Student: The target is a ShKT domain-containing protein from Haemonchus placei, or possibly one domain of it. The binder is an antibody Fv, modelled against a site made of helices and adjoining loops.

Target sequence: MYGIINKQPFSSATPCEDDPNTNCAKLKSKCSDHRYDDLLNNHCRKTCGRCDTLSTISACFDASNQCKEWNTNGFCNSTFYDEPFKKQYCAKTCSLC

Starting Fv: VH: QVQLKQSDAELVKPGASVKISCKASGYTSTNPVMHWVKQKPEQGLDWIGYIDLDDLTTKYNEKFKDKVTLTADKSSSTASMHLNSLTSEDSAVYFCKRWHNDTLYWGQGTTLTVSS VL: DILMTQSHKFMSTSVGDRVSITCKASQDILTFLAWYQQKPGRSPKVLIYSATNRQTGVPDRFTGSGSGTDFTLTISNVQSEDLTDYFCQQGYSAPFTFGVGTKLELK

Predicted complex (target, then binder):
């Protein structure tokens, strides 16, 4: 049970702006293509109306420095820990980003 | 099906070195880490360390870092534990263990006897 | 190092009883706790992982509970084959330490 880790992250803190290094005007035709969701959610948020979504670019890291050690005991493949929990703590170690 | 087969029991003299091996066979494991555990007669279990068979990184329990060296051969899915400068305190059963999905597999154990 | 304490090295019980074996961690280990059964001359066998998950093939009379620092393995309707050794191990932080074990024996 995960009762002691009930602090929830805030929703998106990413600005409602396009990444100046991404040609979002050229990608506008892809705004409805789900294969581009990660790119657009992170880099073309204003152009594609993605400002209500969470950015994943800064979340591709482990929030705990123990993720590798947890995974040496089966953390990432355990059926006990659900995917949101694994992503919250060990997104990089479990390849969830 | 995953299976961990360890090398045969060893009887050795003090001061010698020994290599204990553990070969994984069956389906490819989703977790490349092989753990090693020591159990002395009538005593508990001590975690020795692990080796990652994909990138060969290791982690050691500090109490074994000067006694034990872990190696692996990725192509044969074999991990080896090298014990140096053996004394009677090293007499024990040694296990390898490896996680695959939600199942933990243990080797059959290798008995090491260090006899003066 | 995280110390894992099994307060009873020996416990007496009878076939058909309910028995609870405890394990206490010296710090919060969330649910990174496994329970093993070991019969003489055999390798340990995992019963419970992640504190509460029963390993496939383990009888449902074995139940794990707890989180944080206090963990319990409960055996309902004890069978004669259950009269052996039980160990906990934390998987939270290396070194991945074990409890000293609890031997369950006939009253």
């Amino acid at each position: 049970m995960y009762g002691i880790i009930n602090k929830q992250p805030f929703s998106s803190a990413t600005p409602c702006e396009d990444d100046p290094n991404t040609n979002c005007a050229k990608l506008k035709s892809k705004c409805s293509d789900h294969r581009y969701d990660d790119l657009l959610n992170n880099h073309c948020r204003k152009t594609c109306g993605r400002c209500d979504t969470l950015s994943t670019i800064s979340a591709c890291f482990d929030a705990s420095n123990q993720c590798k050690e947890w995974n040496t005991n089966g953390f990432c493949n355990s059926t006990f820990y659900d995917e949101p929990f694994k992503k919250q703590y060990c997104a990089k170690t479990c390849s969830l980003c | 099906q995953v299976q961990l087969k360890q090398s045969d029991a060893e009887l050795v003299k003090p001061g010698a070195s020994v290599k204990i091996s553990c070969k994984a066979s069956g389906y490819t494991s989703t977790n490349p880490v092989m753990h090693w555990v020591k159990q002395k007669p009538e005593q508990g279990l001590d975690w020795i360390g692990y080796i990652d068979l994909d990138d060969l990184t290791t982690k050691y329990n500090e109490k074994f870092k000067d006694k034990v060296t872990l190696t692996a051969d990725k192509s044969s899915s074999t991990a080896s534990m090298h014990l140096n400068s053996l004394t009677s305190e090293d007499s024990a059963v040694y296990f390898c263990k490896r996680w695959h999905n939600d199942t933990l597999y243990w080797g059959q154990g290798t008995t090491l006897t260090v006899s003066s | 190092d995280i110390l894992m304490t099994q307060s009873h090295k020996f416990m007496s019980t009878s076939v058909g009883d309910r028995v609870s074996i405890t394990c206490k961690a010296s710090q919060d280990i969330l649910t990174f706790l496994a329970w093993y059964q070991q019969k003489p001359g055999r390798s340990p066998k995992v019963l419970i992982y992640s504190a509460t998950n029963r390993q496939t093939g383990v009888p449902d009379r074995f139940t794990g509970s707890g989180s944080g620092t206090d963990f319990t393995l409960t055996i309902s309707n004890v069978q004669s084959e259950d009269l052996t050794d039980y160990f906990c191990q934390q998987g939270y932080s290396a070194p991945f330490t074990f409890g000293v074990g609890t031997k369950l024996e006939l009253k």

How should I read the site and the results?

Tutor: Numbering is sequential along each chain, with no antibody numbering scheme. Binder residues carry VH or VL, and the rest are the target's. The site mixes polar residues such as Glu69, Thr72 and Asn73 with aromatic ones such as Trp70, Phe75 and Tyr81. All structures and outcomes here are computed, and none is confirmed by experiment. Each candidate is built on, and compared with, the current lead.

Student: VL Phe32, in CDR-L1, rests against Trp70, Phe75 and Tyr81. What does VL Phe32 to Tyr do?

Tutor: It ranks worse, so the starting design stays the lead. The candidate has no reliable predicted pose, but one possibility is that the added hydroxyl fits poorly among those rings.

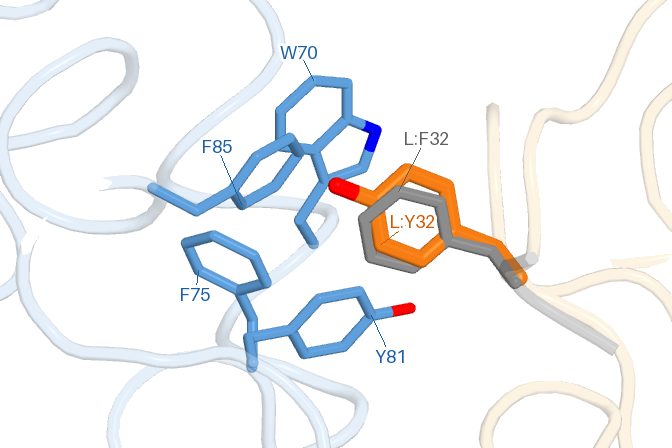
VL Phe32 to Tyr, overlaid on the earlier pose near Trp70, Phe75, Tyr81 and Phe85, with the old side chain gray, the new one orange and target residues blue. These views use one predicted model apiece and draw its polar contacts as dashes; the text follows the consensus of the predictions, so the two can differ.

Student: In CDR-L3, VL Ala94 hydrogen-bonds to Glu69 through its backbone. How about VL Ala94 to Thr?

Tutor: Computed binding goes up, making this the current lead. Threonine keeps the backbone bond, and its side chain both packs and hydrogen-bonds with Glu69. Elsewhere, VH His35 and VH Trp99 gain hydrogen bonds to Asn73, while VL Gly91 loses its own. The branched side chain may fill space that alanine leaves empty.

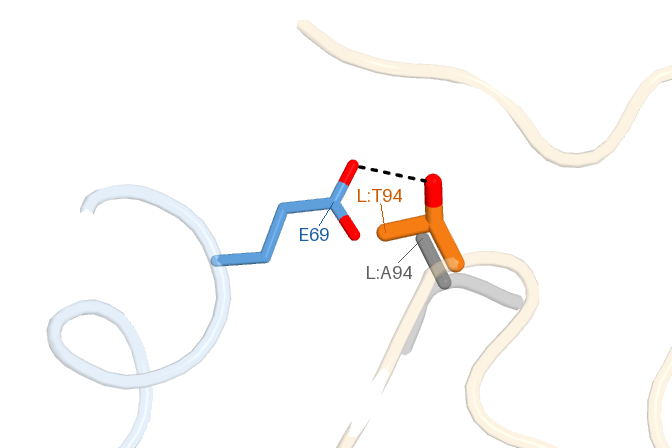
VL Ala94 to Thr beside Glu69.

Student: VL Leu30, in CDR-L1, touches Trp70. What comes of VL Leu30 to Met?

Tutor: That scores above the current lead and is carried forward. Methionine still meets Trp70 and also reaches Phe85 and Tyr89. Its longer, flexible, nonpolar chain probably covers more of this aromatic surface.

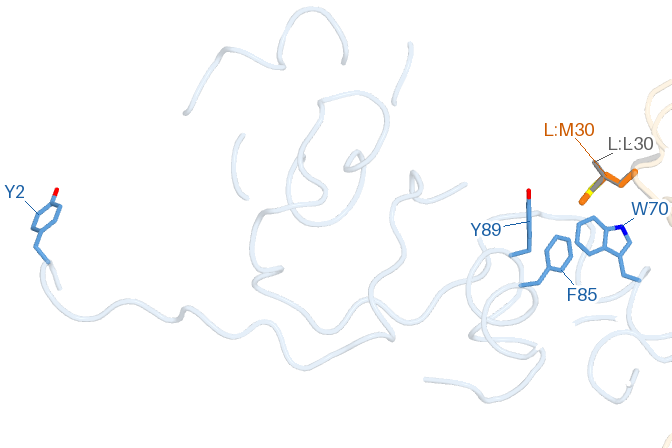
VL Leu30 to Met with Tyr2, Trp70, Phe85 and Tyr89.

Student: Suppose we combine VL Phe32 to Arg, in the aromatic cluster, with VL Phe96 to Thr, where the CDR-L3 ring lies against Glu69.

Tutor: The pair ranks far worse and is dropped. No trustworthy pose emerges. Putting a charge among the rings could be costly, as could shrinking VL Phe96, but the effects cannot be separated.

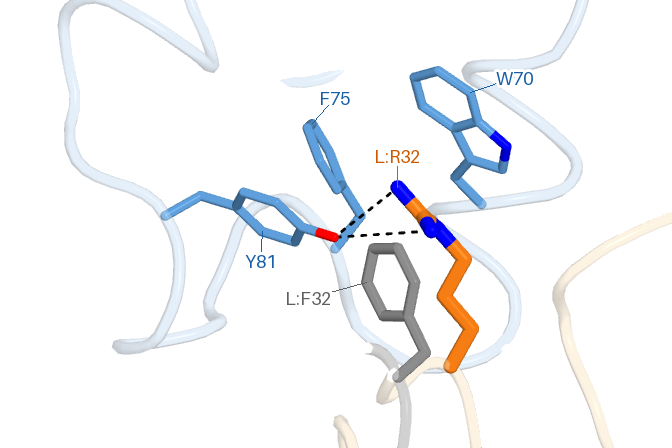
VL Phe32 to Arg with Trp70, Phe75 and Tyr81.

Student: And VL Phe32 to Ala alone, replacing the ring that meets Trp70, Phe75 and Tyr81?

Tutor: Computed binding falls steeply, and the lead stands. The pose is again uncertain. A methyl group presumably leaves most of the ring's space unfilled.

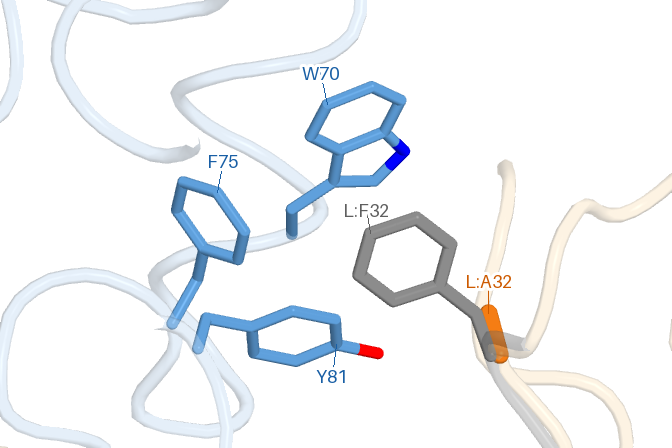
VL Phe32 to Ala, overlaid on the earlier pose near Trp70, Phe75 and Tyr81.

Student: VL Ser50, in CDR-L2, sits against the loop residues Phe80 and Tyr81. How does VL Ser50 to Tyr fare?

Tutor: It is computed to be unfavorable, so serine stays. Tyrosine keeps those neighbors and adds Ser78, so the contacts don't explain the decline. The bulky ring may crowd the loop.

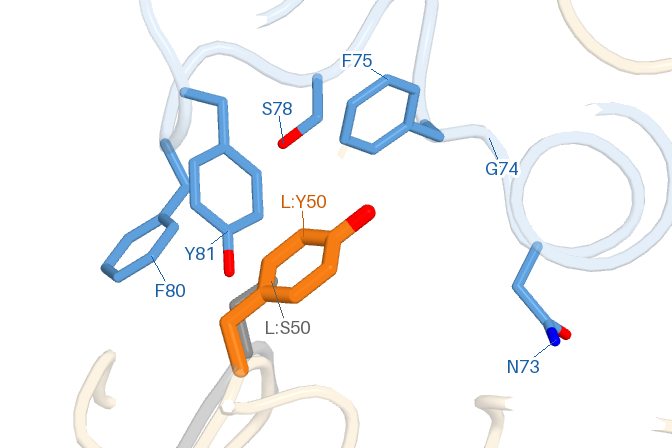
VL Ser50 to Tyr near Phe75, Ser78, Phe80 and Tyr81.

Student: What about VL Phe32 to Met, facing the same Trp70, Phe75 and Tyr81?

Tutor: It scores below the current lead and is set aside. Methionine touches Trp70 and Phe75, though not Tyr81 in this model. A flexible chain probably matches the cluster less well than a flat ring.

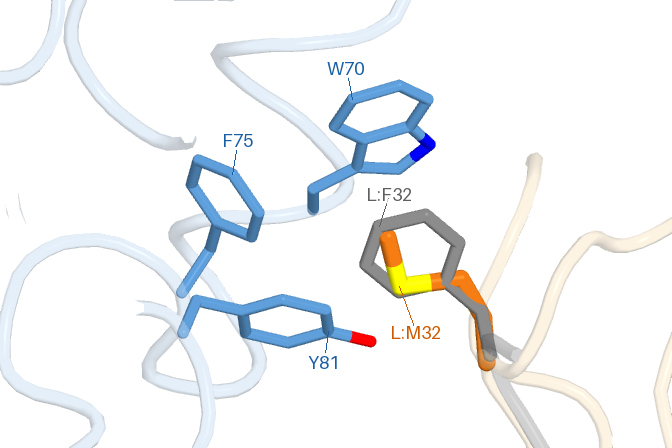
VL Phe32 to Met with Trp70, Phe75 and Tyr81.

Student: VL Asn53, in CDR-L2, contacts Phe80, and VL Phe96 contacts Glu69. What if VL Asn53 to Ala comes with VL Phe96 to Tyr?

Tutor: Together they rank better, and both enter the current lead. Alanine still touches Phe80. Tyrosine stays against Glu69 and adds hydrogen bonds to its backbone and to Thr72. VH Asp102 gains contact with Ser78, while VH Lys59 loses its salt bridge with Glu69. The hydroxyl plausibly suits this polar spot, but neither mutation can be credited alone.

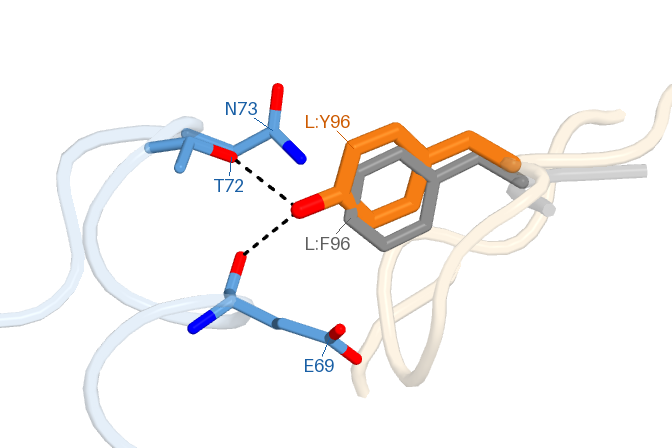
VL Phe96 to Tyr with Glu69, Thr72 and Asn73.

Student: So VL Tyr96 now bonds to Thr72 and the Glu69 backbone. What does VL Tyr96 to Lys give?

Tutor: Computed binding goes down, and tyrosine is kept. Lysine preserves those bonds and forms a salt bridge with Glu69, which also picks up VH Tyr50. However, VL Thr94 loses its hydrogen bonds to Glu69. The charge pair apparently fails to make up for the lost ring and the rearranged neighbors.

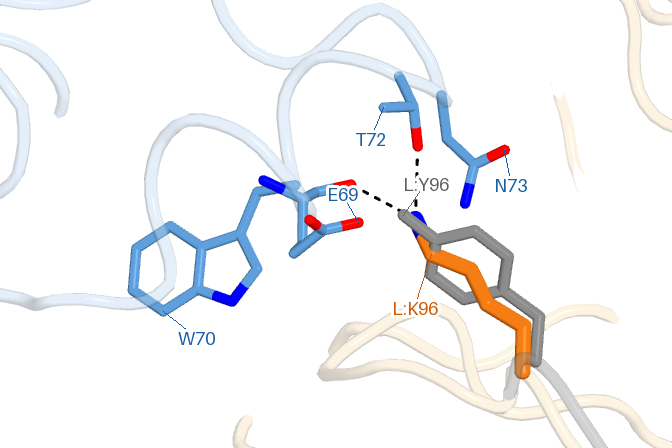
VL Tyr96 to Lys with Glu69, Trp70, Thr72 and Asn73.

Student: And VL Tyr96 to Trp, at that same spot by Glu69 and Thr72?

Tutor: This ranks worse, leaving the lead unchanged. Tryptophan lies against Glu69 without tyrosine's hydrogen bonds. The VH Lys59 salt bridge returns, but the backbone bonds from VL Thr94 to Glu69 and from VH Thr30 to Asn77 disappear. The position seems to favor a ring with a well-placed hydroxyl.

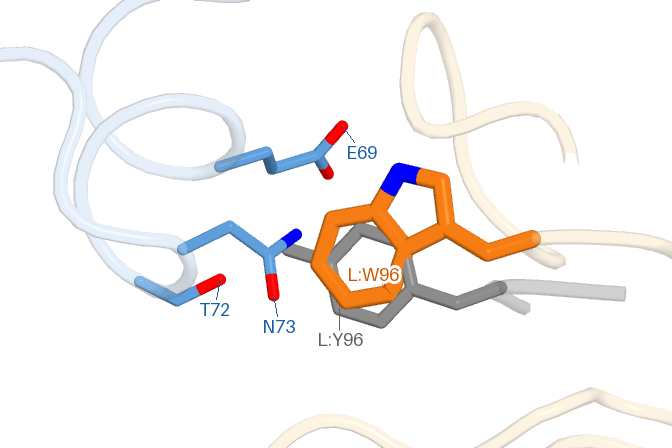
VL Tyr96 to Trp with Glu69, Thr72 and Asn73.

Student: In the current lead, VL Ser93 of CDR-L3 only grazes Gln66 and Glu69. What happens with VL Ser93 to Gly?

Tutor: It scores about level and is not adopted. Glycine is just as marginal, although VL Tyr92 gains a backbone hydrogen bond to Gln66. The serine side chain likely contributes little.

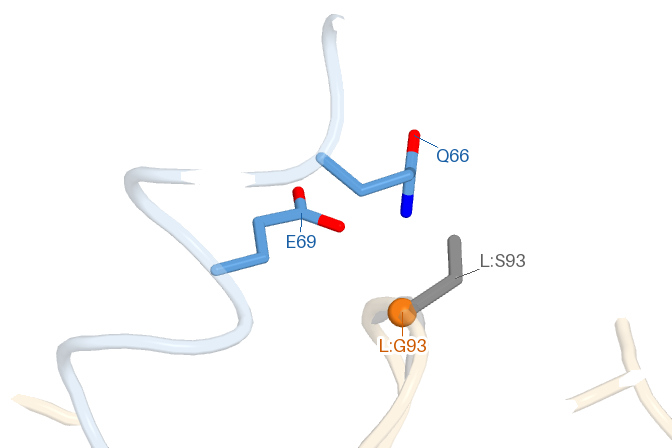
VL Ser93 to Gly near Gln66 and Glu69.

Student: VL Thr94 packs against Glu69 and bonds to it through both backbone and side chain. How about VL Thr94 to Ile?

Tutor: Computed binding hardly moves, so threonine remains. Isoleucine keeps the packing and the backbone bond, while VH Asp102 slips off Ser78. With the hydroxyl gone at no clear cost, shape seems to matter more than that side-chain bond.

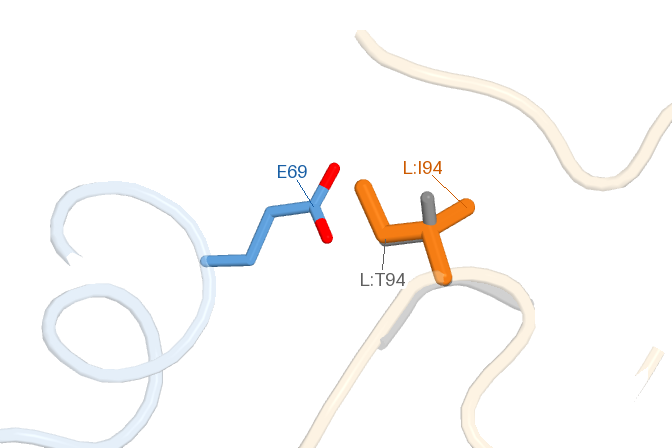
VL Thr94 to Ile beside Glu69.

Student: Over in CDR-H1, VH Val33 leans on Thr72. What does VH Val33 to Tyr do?

Tutor: It ranks about the same, and valine stays. Tyrosine also meets Thr72, but hydrogen bonds are lost from VH Asn31 to Thr72, VH His35 to Asn73 and VL Thr94's backbone to Glu69. The contacts don't explain why those losses cost so little.

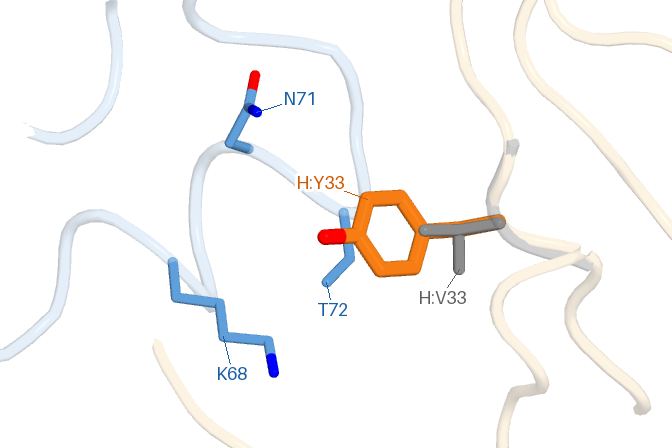
VH Val33 to Tyr near Lys68, Asn71 and Thr72.

Student: Nearby, VH Asn31 hydrogen-bonds to the Thr72 backbone. And VH Asn31 to Gln?

Tutor: The mutation is computed to be neutral and is left out. The longer amide gives up that bond and settles against Asn77, perhaps an even trade.

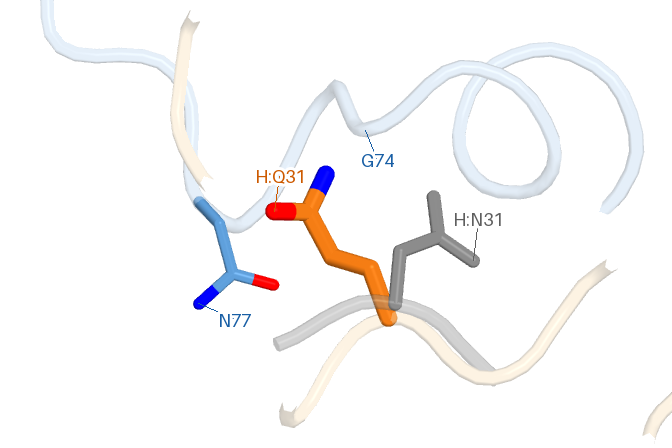
VH Asn31 to Gln near Gly74 and Asn77, with the old binder overlaid on the new pose.

Student: What about VL Phe32 to Val, amid Trp70, Phe75 and Tyr81?

Tutor: It scores far below the current lead and is discarded. The model finds no dependable pose. Valine is nonpolar but probably too short to span the cluster.

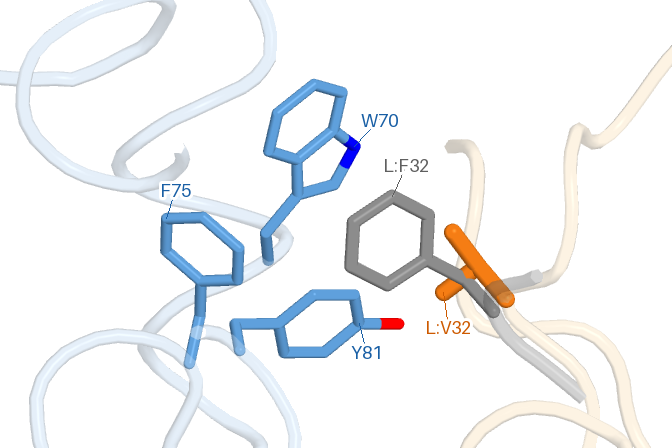
VL Phe32 to Val, overlaid on the earlier pose near Trp70, Phe75 and Tyr81.

Student: In the current lead, VL Met30 touches Trp70 and Tyr89, beside VL Phe32 in its cluster. How does VL Met30 to Arg fare with VL Phe32 to Leu?

Tutor: The combination is computed to be strongly unfavorable, and neither is kept. Its placement is too uncertain to read contacts from. Losing the ring could be enough, given the other substitutions there, so arginine's own effect is unknown.

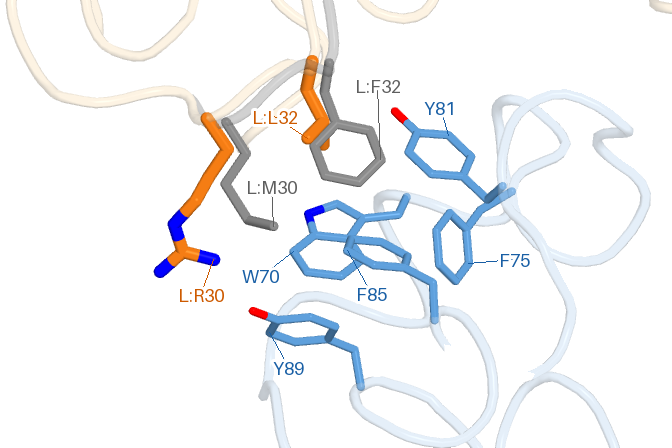
VL Met30 to Arg and VL Phe32 to Leu, overlaid on the earlier pose near Trp70, Phe75, Tyr81, Phe85 and Tyr89.

Student: What does VL Thr94 to Val do, where threonine packs and bonds with Glu69?

Tutor: It ranks about even, so the lead holds. Valine has nearly threonine's shape, and it retains the packing and backbone bond without a hydroxyl. As with isoleucine, this suggests that a side chain branched close to the backbone is sufficient.

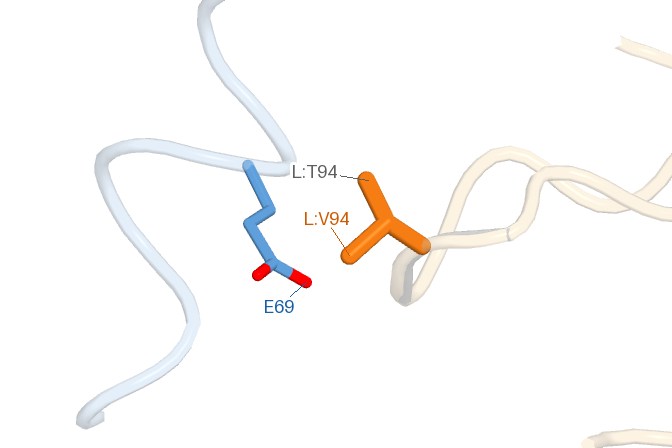
VL Thr94 to Val beside Glu69, with the old binder overlaid on the new pose.

Student: Now that the lead has VL Ala53 and VL Tyr96, what does VL Phe32 to Met do against Trp70, Phe75 and Tyr81?

Tutor: Computed binding goes down here too, and phenylalanine stays. This time methionine reaches Tyr81 as well as Trp70 and Phe75, and VL Met30 gains Phe85. Touching the same residues is evidently not enough, which points to the ring's shape and rigidity.

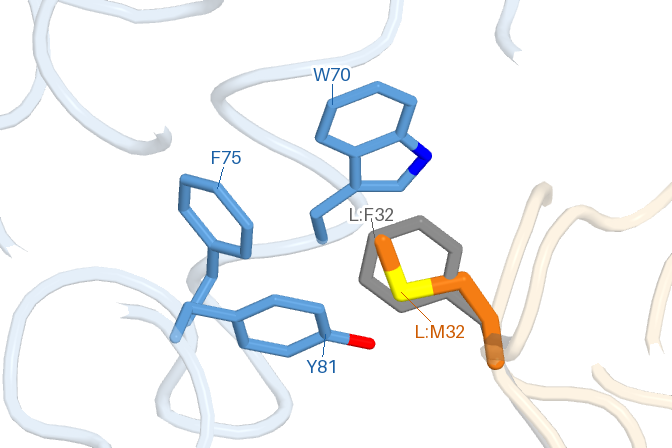
VL Phe32 to Met with Trp70, Phe75 and Tyr81, with the old binder overlaid on the new pose.

Student: Which design comes out best overall?

Tutor: The one combining VL Leu30 to Met, VL Asn53 to Ala, VL Ala94 to Thr and VL Phe96 to Tyr, with VH unchanged. It ranks far better than the start, and its predicted interface is confident.

Its sequence is: VH: QVQLKQSDAELVKPGASVKISCKASGYTSTNPVMHWVKQKPEQGLDWIGYIDLDDLTTKYNEKFKDKVTLTADKSSSTASMHLNSLTSEDSAVYFCKRWHNDTLYWGQGTTLTVSS VL: DILMTQSHKFMSTSVGDRVSITCKASQDIMTFLAWYQQKPGRSPKVLIYSATARQTGVPDRFTGSGSGTDFTLTISNVQSEDLTDYFCQQGYSTPYTFGVGTKLELK

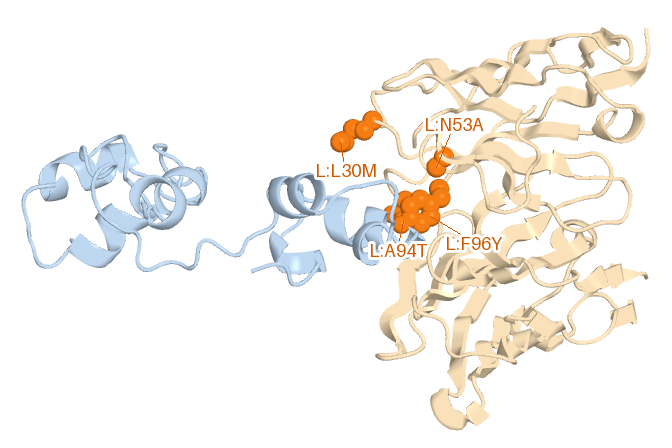
The whole final complex, with the target pale blue, the binder pale orange and side chains that differ from the start as orange spheres.

Student: What does this target want from a binder?

Tutor: On the aromatic side, the predictions favor phenylalanine at VL 32 against Trp70, Phe75 and Tyr81, since every replacement tried ranks worse. Beside it they favor a long nonpolar methionine at VL 30, reaching from Trp70 to Tyr89. By Phe80, serine at VL 50 is preferred to tyrosine, and alanine at VL 53 is compatible, though never tested alone.

On the polar side, they favor a branched residue at VL 94 against Glu69, whether threonine, valine or isoleucine, and tyrosine at VL 96, bonding to Thr72 and the Glu69 backbone. VL Tyr92 at Gln66 and Trp70, VH His35 and VH Trp99 at Asn73, and VH Asp102 at Ser78 and Thr79 also support the modelled interface, but go untested. VL 93, VH 31 and VH 33 tolerate the changes tried without gain.

The predictions argue against changing VL Phe32, especially to something small, against tyrosine's bulk at VL 50, and against lysine or tryptophan at VL 96, even where the swap brings a salt bridge.